# Antibody design against a Musa troglodytarum hydrolase family 17 protein

Target sequence: MDFFSKIGSPFYINAYPFLAYKSDPDHIDNNYALFRSNAGIHDAKTGLHYDNMFDAQIDAVYAALEATGYGKMEVRVSETGWASGGDENQAGATVQNARTYNFNLRKRLFKKKGTPRRHDGQRWWSRLIFCFV

Starting Fv, numbered sequentially along each chain: VH: QVQLVQSGAEVKKPGSSVKVSCKASGGSFLSLEISWVRQAPGQGLEWMGRIYPLLGVANYAQKFQGRVTITADESTSTAYMELSSLRSEDTAVYYCASYNFLLPTGPRGFDIWGQGTMVTVSS VL: DIQMTQSPSSLSASVGDRVTITCRASQGVSYELAWYQQKPGKAPKLLIYDADTLHTGVPSRFSGSGSGTDFTFTISSLQPEDIATYYCQQSYDSPLTFGGGTKVEIK

Folding the sequences together gives this model.
Amino acid sequence: MDFFSKIGSPFYINAYPFLAYKSDPDHIDNNYALFRSNAGIHDAKTGLHYDNMFDAQIDAVYAALEATGYGKMEVRVSETGWASGGDENQAGATVQNARTYNFNLRKRLFKKKGTPRRHDGQRWWSRLIFCFV
Amino acid sequence: QVQLVQSGAEVKKPGSSVKVSCKASGGSFLSLEISWVRQAPGQGLEWMGRIYPLLGVANYAQKFQGRVTITADESTSTAYMELSSLRSEDTAVYYCASYNFLLPTGPRGFDIWGQGTMVTVSS
Amino acid sequence: DIQMTQSPSSLSASVGDRVTITCRASQGVSYELAWYQQKPGKAPKLLIYDADTLHTGVPSRFSGSGSGTDFTFTISSLQPEDIATYYCQQSYDSPLTFGGGTKVEIK
């Protein structure tokens, strides 16, 4: 985490709402993970409201960077995706869900909105996003 | 469910170093915050520092700054805590503890703990 | 650093009693407070996080309340298996800090 943060380069992460959904499908709203309409999740520490898991994961990374002294780094997503199939322990891995995720993510990126924690930036650009099956 | 398994007990001489391992299994290592907490005999809990393996960044309590190094190896899903310049006061049980900071429905506290590693520093 | 002052340091109560432990932070920690139970020779176990949220699988006789600087942990009806030391811990600011612990015993 050290060299790129010192020269002002963005920090690149892989973000996978699918993996979080798969780990707790009984308690994570599928709509929240797929960028569909949902009640959302309130973060009591910040007072911020999240209507999708992708933004929440990015802001969790921003919070961790702040807590470790790297609060001014820009975060960008280099890889994300949703599995389109798998064995019986791959909850939510369907072609329909993978298509929904990829479509809604692409639509959101074209709107160029930030996250709740970084909503004012002209820097919500995602440099390298690979959608995987 | 994530499990954390730590390396075995160690007996060390003053002035030496110890490196304790914490292997994660049964879940996503990169989604964890991994902290190290120690407990001297008959004493309370003392947080030493943490690492976010996804980010490769760590921070430490000021008391341990300069003596502790916390690292993570993604290929083995293992975090390490190395404490140098050991003194008798460092005799303690060392725990790794974690939570999934990317899981929105998960607890916001250390819900998974390793079994502890006794480190005894004696001449 | 945020100092967590826990009281009492020890207590003795009968089975069925209501037990209350308090935790005071030296500065505000919002809701970023957890409670842990530790039995002799064992790692701590998370009971409550975010001041008042019961962790999965924890019996309902355990509860927590408070925000900011003043927090309370309650066992509504003490059971023999609740003999342990209880710790509060703030996660609002680095370094993360624990209270000094409260040892709970049965009379």

All structures and binding effects here are computed predictions, not measurements.

## Round 1

Q: The reference, meaning the best design so far, is the starting Fv. In CDR-H2, VH Y52 packs against target A64 and T68, V57 against T68 and Y70, and N59 against T68. In CDR-H3, L103 grazes target A20, S23, D24 and I28. What does VH Y52E/V57I/N59T/L103N do?

A: Predicted affinity falls sharply, and the variant is discarded. No reliable pose emerges. Putting a charge against the target's helix may be costly, but the mutations cannot be judged separately.

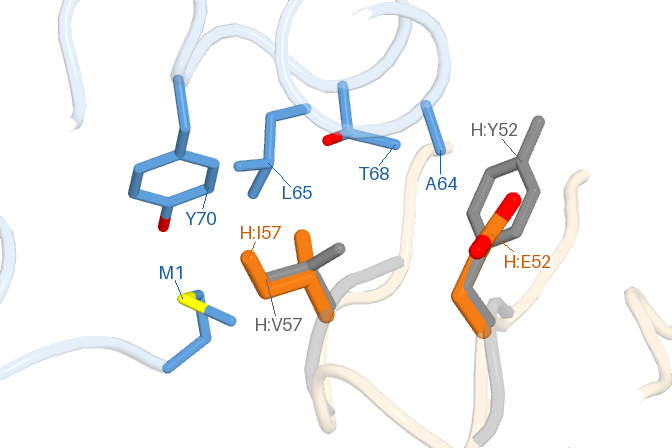
VH Y52E/V57I overlaid on the reference pose near target A64, T68 and Y70, with old side chains gray, new ones orange and target residues blue. Dashes in these pictures mark polar contacts in a single prediction; some don't hold up in repeat predictions, and the text doesn't count them.

## Round 2

Q: VH R50, in CDR-H2, only brushes target A67. How does R50M fare?

A: It is inferior by the score and is dropped. Methionine grazes target T68, and VH F101 gains target A64, but VH L55, N59 and L102 lose their packing with target V61, T68 and Q57, respectively. Arginine may help position the surrounding loops.

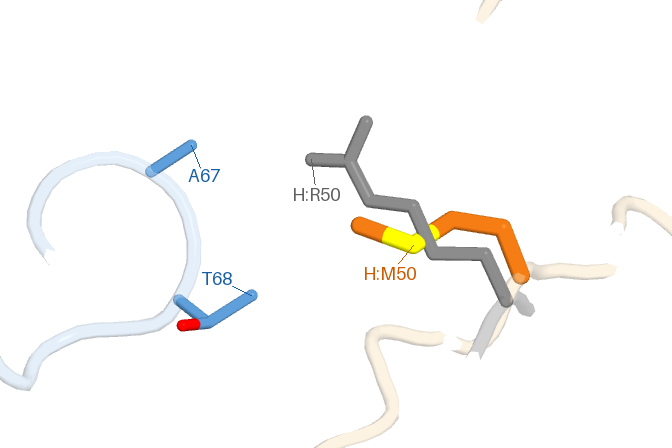
VH R50M beside target A67 and T68.

## Round 3

Q: VH L102, in CDR-H3, rests against Q57 on a target helix. What follows from L102S?

A: The modelled interaction gets much weaker, so leucine stays. The complex has no dependable pose. Serine is short and polar, and probably cannot cover the surface that leucine does.

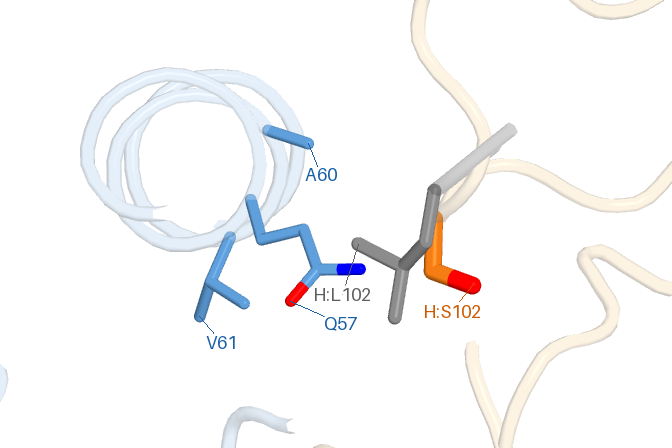
VH L102S with target Q57, A60 and V61.

## Round 4

Q: VH V57 lies against target T68 and Y70. What is the effect of the slightly larger side chain in V57I?

A: The mutation is predicted to be tolerated, with no clear gain, and is not kept. Isoleucine touches the same residues, while VH F101 gains target A64 and VH L55 loses target V61. Either branched, nonpolar side chain seems to fit.

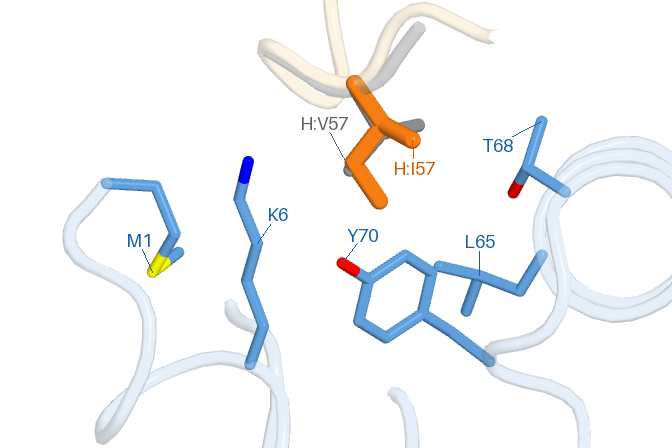
VH V57I near target L65, T68 and Y70.

## Round 5

Q: VH L103 makes only glancing contact with target A20, S23, D24 and I28. What happens with L103Y?

A: Predicted affinity rises, and this becomes the reference. Tyrosine packs against A20 on a target helix, perhaps because its ring spans a gap that leucine leaves. VH F101 gains target A64, and VH T105 gains target I41. In exchange, VH T105 loses its hydrogen bond to target D24, VH L55 loses target V61, and VH P104 loses target M53.

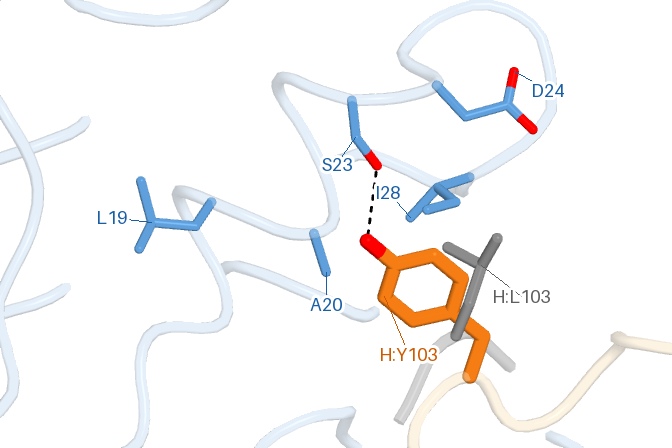
VH L103Y among target L19, A20, S23, D24 and I28.

## Round 6

Q: With VH Y103 in place, VH V57 still meets target T68 and Y70. How does V57I do in this background?

A: The score is essentially unchanged, and valine stays. Isoleucine keeps the same partners, so its extra carbon apparently adds little.

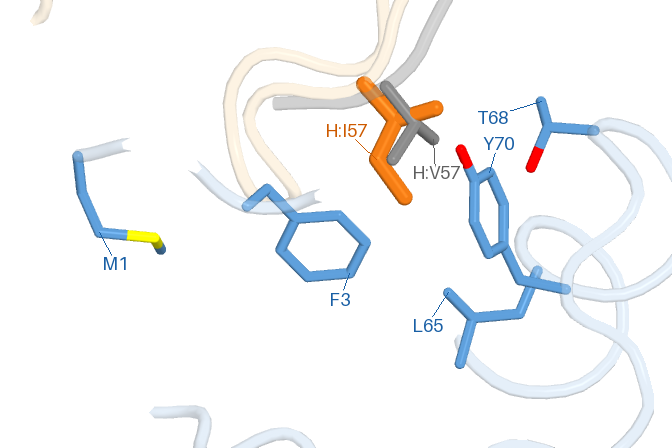
VH V57I with target L65, T68 and Y70.

## Round 7

Q: VH L55, in CDR-H2, packs against target F11, A64 and L65, and VH Y103 against target A20. VH R108 forms a salt bridge with target D43, while VL Y31 skims target A44. What comes of VH L55A/Y103M/R108Q with VL Y31H?

A: The set is predicted to be severely damaging and is rejected. No convincing pose remains. Lost nonpolar bulk and the lost charge pair are both plausible causes, but neither is isolated.

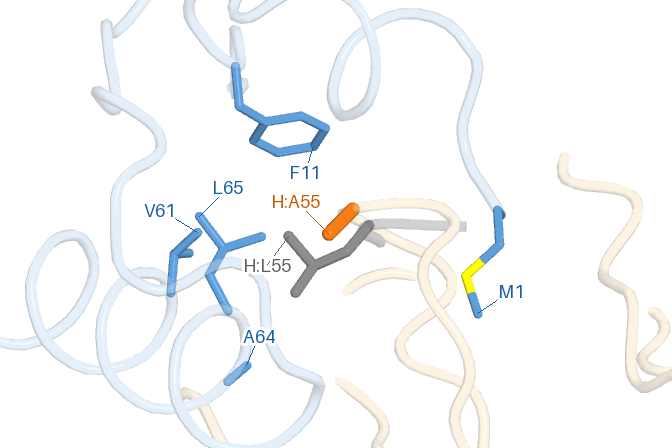
VH L55A facing target F11, V61, A64 and L65.

## Round 8

Q: VH Y52 contacts target A64 and T68, VH L55 target F11, A64 and L65, and VH P104 target A56. VL Y31 lightly touches target A44. How does VH Y52L/L55Y/P104I with VL Y31I compare?

A: It is far inferior by the score, so the reference stands. Its placement is uncertain. Exchanging the ring and the leucine in CDR-H2 may spoil the fit, though the other mutations could also contribute.

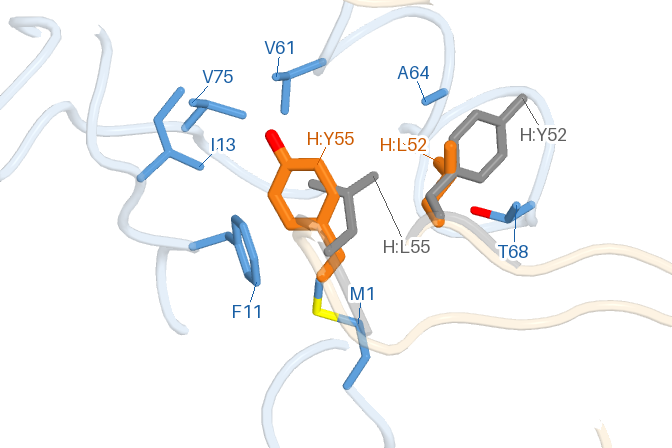
VH Y52L/L55Y overlaid on the reference pose near target F11, V61, A64 and T68.

## Round 9

Q: VH L102 now just grazes target Q57, A60 and V61. What does L102T do?

A: Predicted affinity falls steeply, and leucine is retained. As with serine, no reliable pose is found. Both replacements are smaller and polar, suggesting that leucine's nonpolar bulk matters more than its light contacts imply.

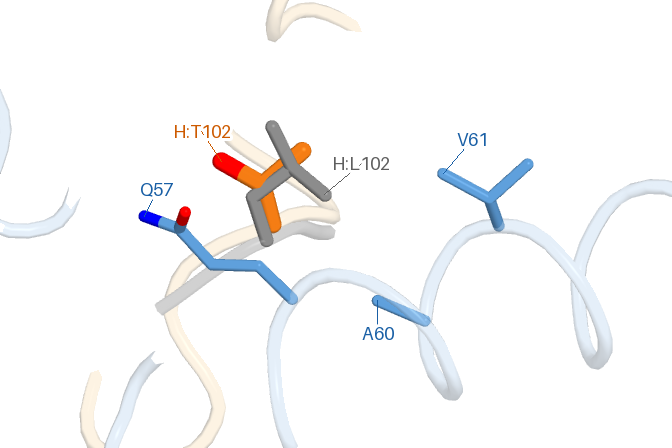
VH L102T beside target Q57, A60 and V61.

## Round 10

Q: VL E32, in CDR-L1, packs against K45 in a target loop and forms a salt bridge with it. What is the result of E32A?

A: The mutation is predicted to be advantageous and joins the reference. Alanine still packs against K45. VL S30 gains hydrogen bonds to the backbone of target A44 and K45, and VL D50 now meets A44. The smaller side chain probably lets the light chain settle closer, outweighing an exposed salt bridge.

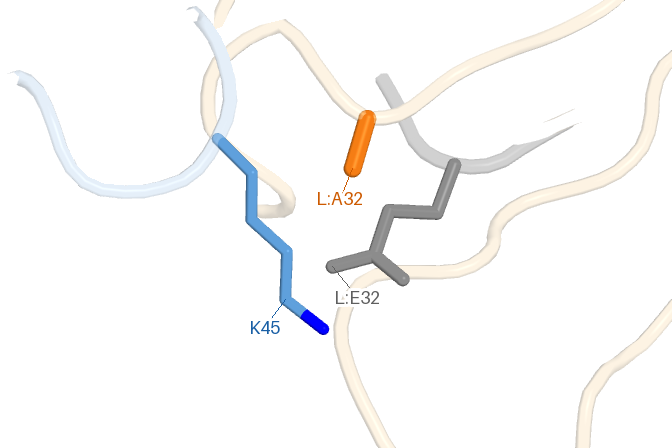
VL E32A next to target K45.

## Round 11

Q: VH L55 sits against a nonpolar patch formed by target F11, on a strand, and A64 and L65, on a helix. How does L55Y fare alone?

A: The modelled interaction gets far weaker, and the mutation is dropped. No trustworthy pose results. Tyrosine may be too long and rigid for this space, which could also explain round 8.

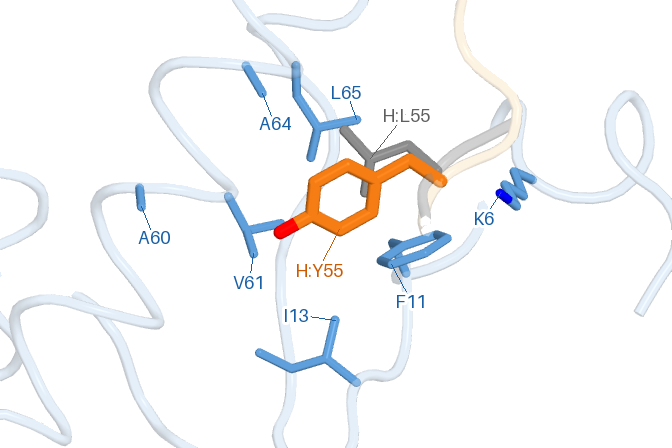
VH L55Y overlaid on the reference pose near target F11, V61, A64 and L65.

## Round 12

Q: The ring of VH Y52 lies against target A64 and T68. What happens with Y52N?

A: This is predicted to be highly damaging, so tyrosine remains. The pose is unresolved. A broad ring probably suits these small helix residues. The earlier glutamate and leucine variants fit that reading, although both carried other mutations.

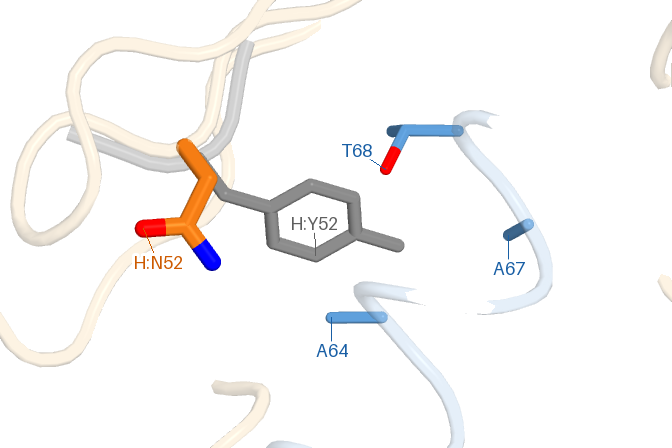
VH Y52N overlaid on the reference pose by target A64, A67 and T68.

## Round 13

Q: VH R50 has only a faint contact with target A67. What does reversing its charge with R50D do?

A: Predicted affinity falls drastically, and arginine is kept. The model cannot place the variant with confidence. The faint contact does not explain this. Since methionine also scores worse, arginine may have a structural role within the antibody.

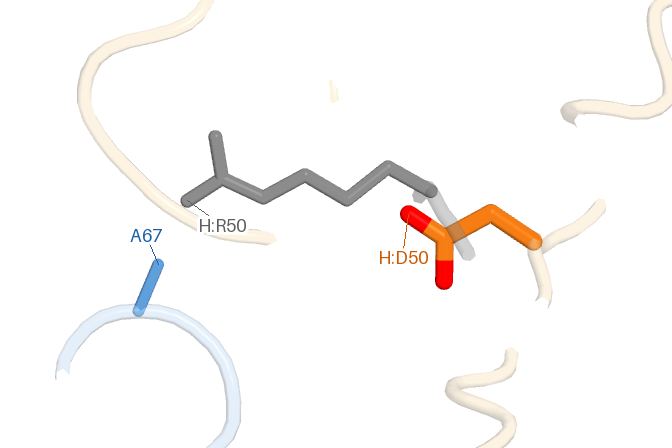
VH R50D near target A67.

## Round 14

Q: VH F101, in CDR-H3, covers target A60, V61 and A64. What is the effect of F101T?

A: The variant is greatly inferior by the score and is set aside. Threonine only brushes A60. VH N59 also loses target T68, and VL S30 loses its hydrogen bond to the backbone of target K45. The ring likely anchors the antibody on this nonpolar helix face.

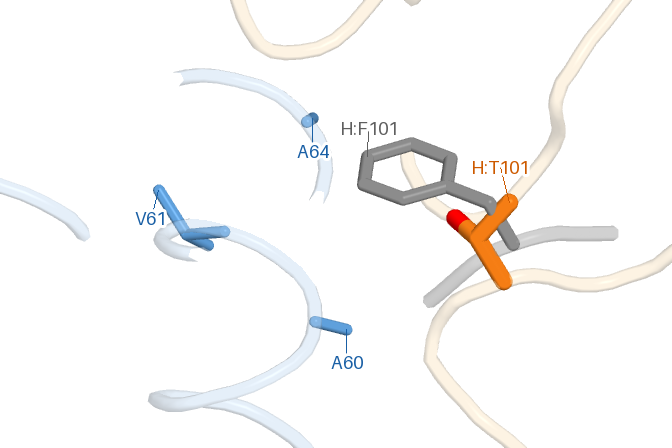
VH F101T opposite target A60, V61 and A64.

## Round 15

Q: VH L30, in CDR-H1, has no lasting target contact. VH V57 packs against target T68 and Y70, VH A58 grazes T68, and VH P104 skims target Y32 and A56. What does VH L30S/V57I/A58P/P104A do?

A: The modelled interaction gets stronger, and all these mutations are carried forward. VH I57 and P58 keep their predecessors' contacts, while S30 and A104 make no persistent ones. VH T105 gains a hydrogen bond to target Y32 and packs against target Y50 and A56. VH N59 loses target T68, and VL S91 loses its backbone hydrogen bond to target K45. Removing P104 may let CDR-H3 reseat, but no single mutation can be credited, and V57I alone was neutral.

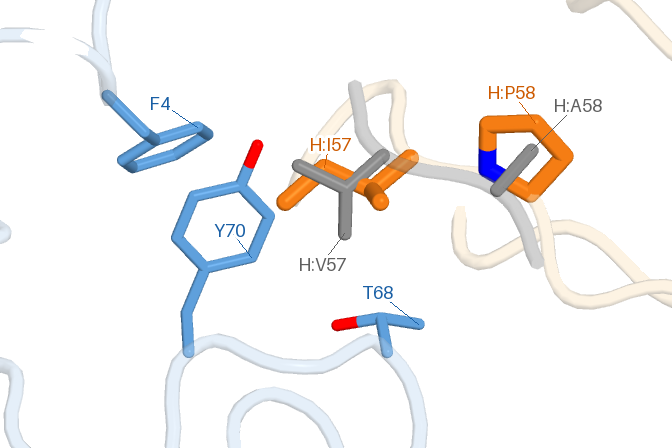
VH V57I/A58P near target T68 and Y70.

## The best design and what the target wants

The round 15 design is best overall, with a confidently modelled interface and a far better score than the start. It carries VH L30S/V57I/A58P/L103Y/P104A and VL E32A.

Final sequence: VH: QVQLVQSGAEVKKPGSSVKVSCKASGGSFSSLEISWVRQAPGQGLEWMGRIYPLLGIPNYAQKFQGRVTITADESTSTAYMELSSLRSEDTAVYYCASYNFLYATGPRGFDIWGQGTMVTVSS VL: DIQMTQSPSSLSASVGDRVTITCRASQGVSYALAWYQQKPGKAPKLLIYDADTLHTGVPSRFSGSGSGTDFTFTISSLQPEDIATYYCQQSYDSPLTFGGGTKVEIK

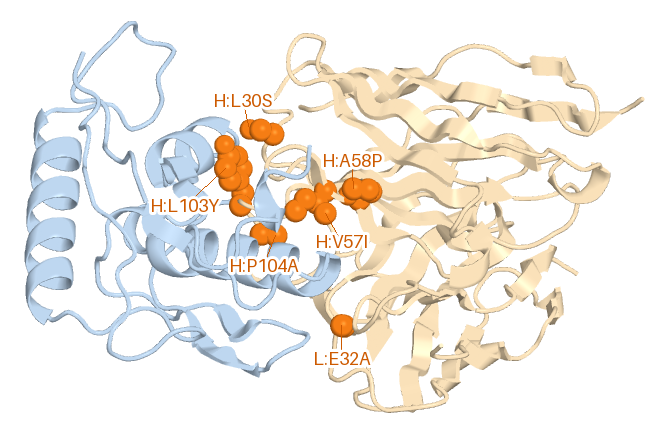
The final complex, with the target pale blue, the binder pale orange and side chains that differ from the start as orange spheres.

The predictions favor nonpolar coverage of the target helix from Q57 to T68. That means aromatic rings at VH 52 and 101, leucine at VH 55 and 102, and either valine or isoleucine at VH 57. Tyrosine at VH 103 extends the interface to target L19 and A20, while VH T105 engages target Y32, I41, Y50 and A56.

At the target's A44 and K45 loop, they favor a small residue at VL 32. In the final model, VL S30 and Y31 hydrogen-bond to that loop's backbone, VL Y92 contacts K45, and VL D93 forms a salt bridge with it.

The predictions argue against small polar residues at VH 52, 101 or 102, tyrosine at VH 55, and replacing VH R50 with methionine or aspartate, however little that arginine touches the target.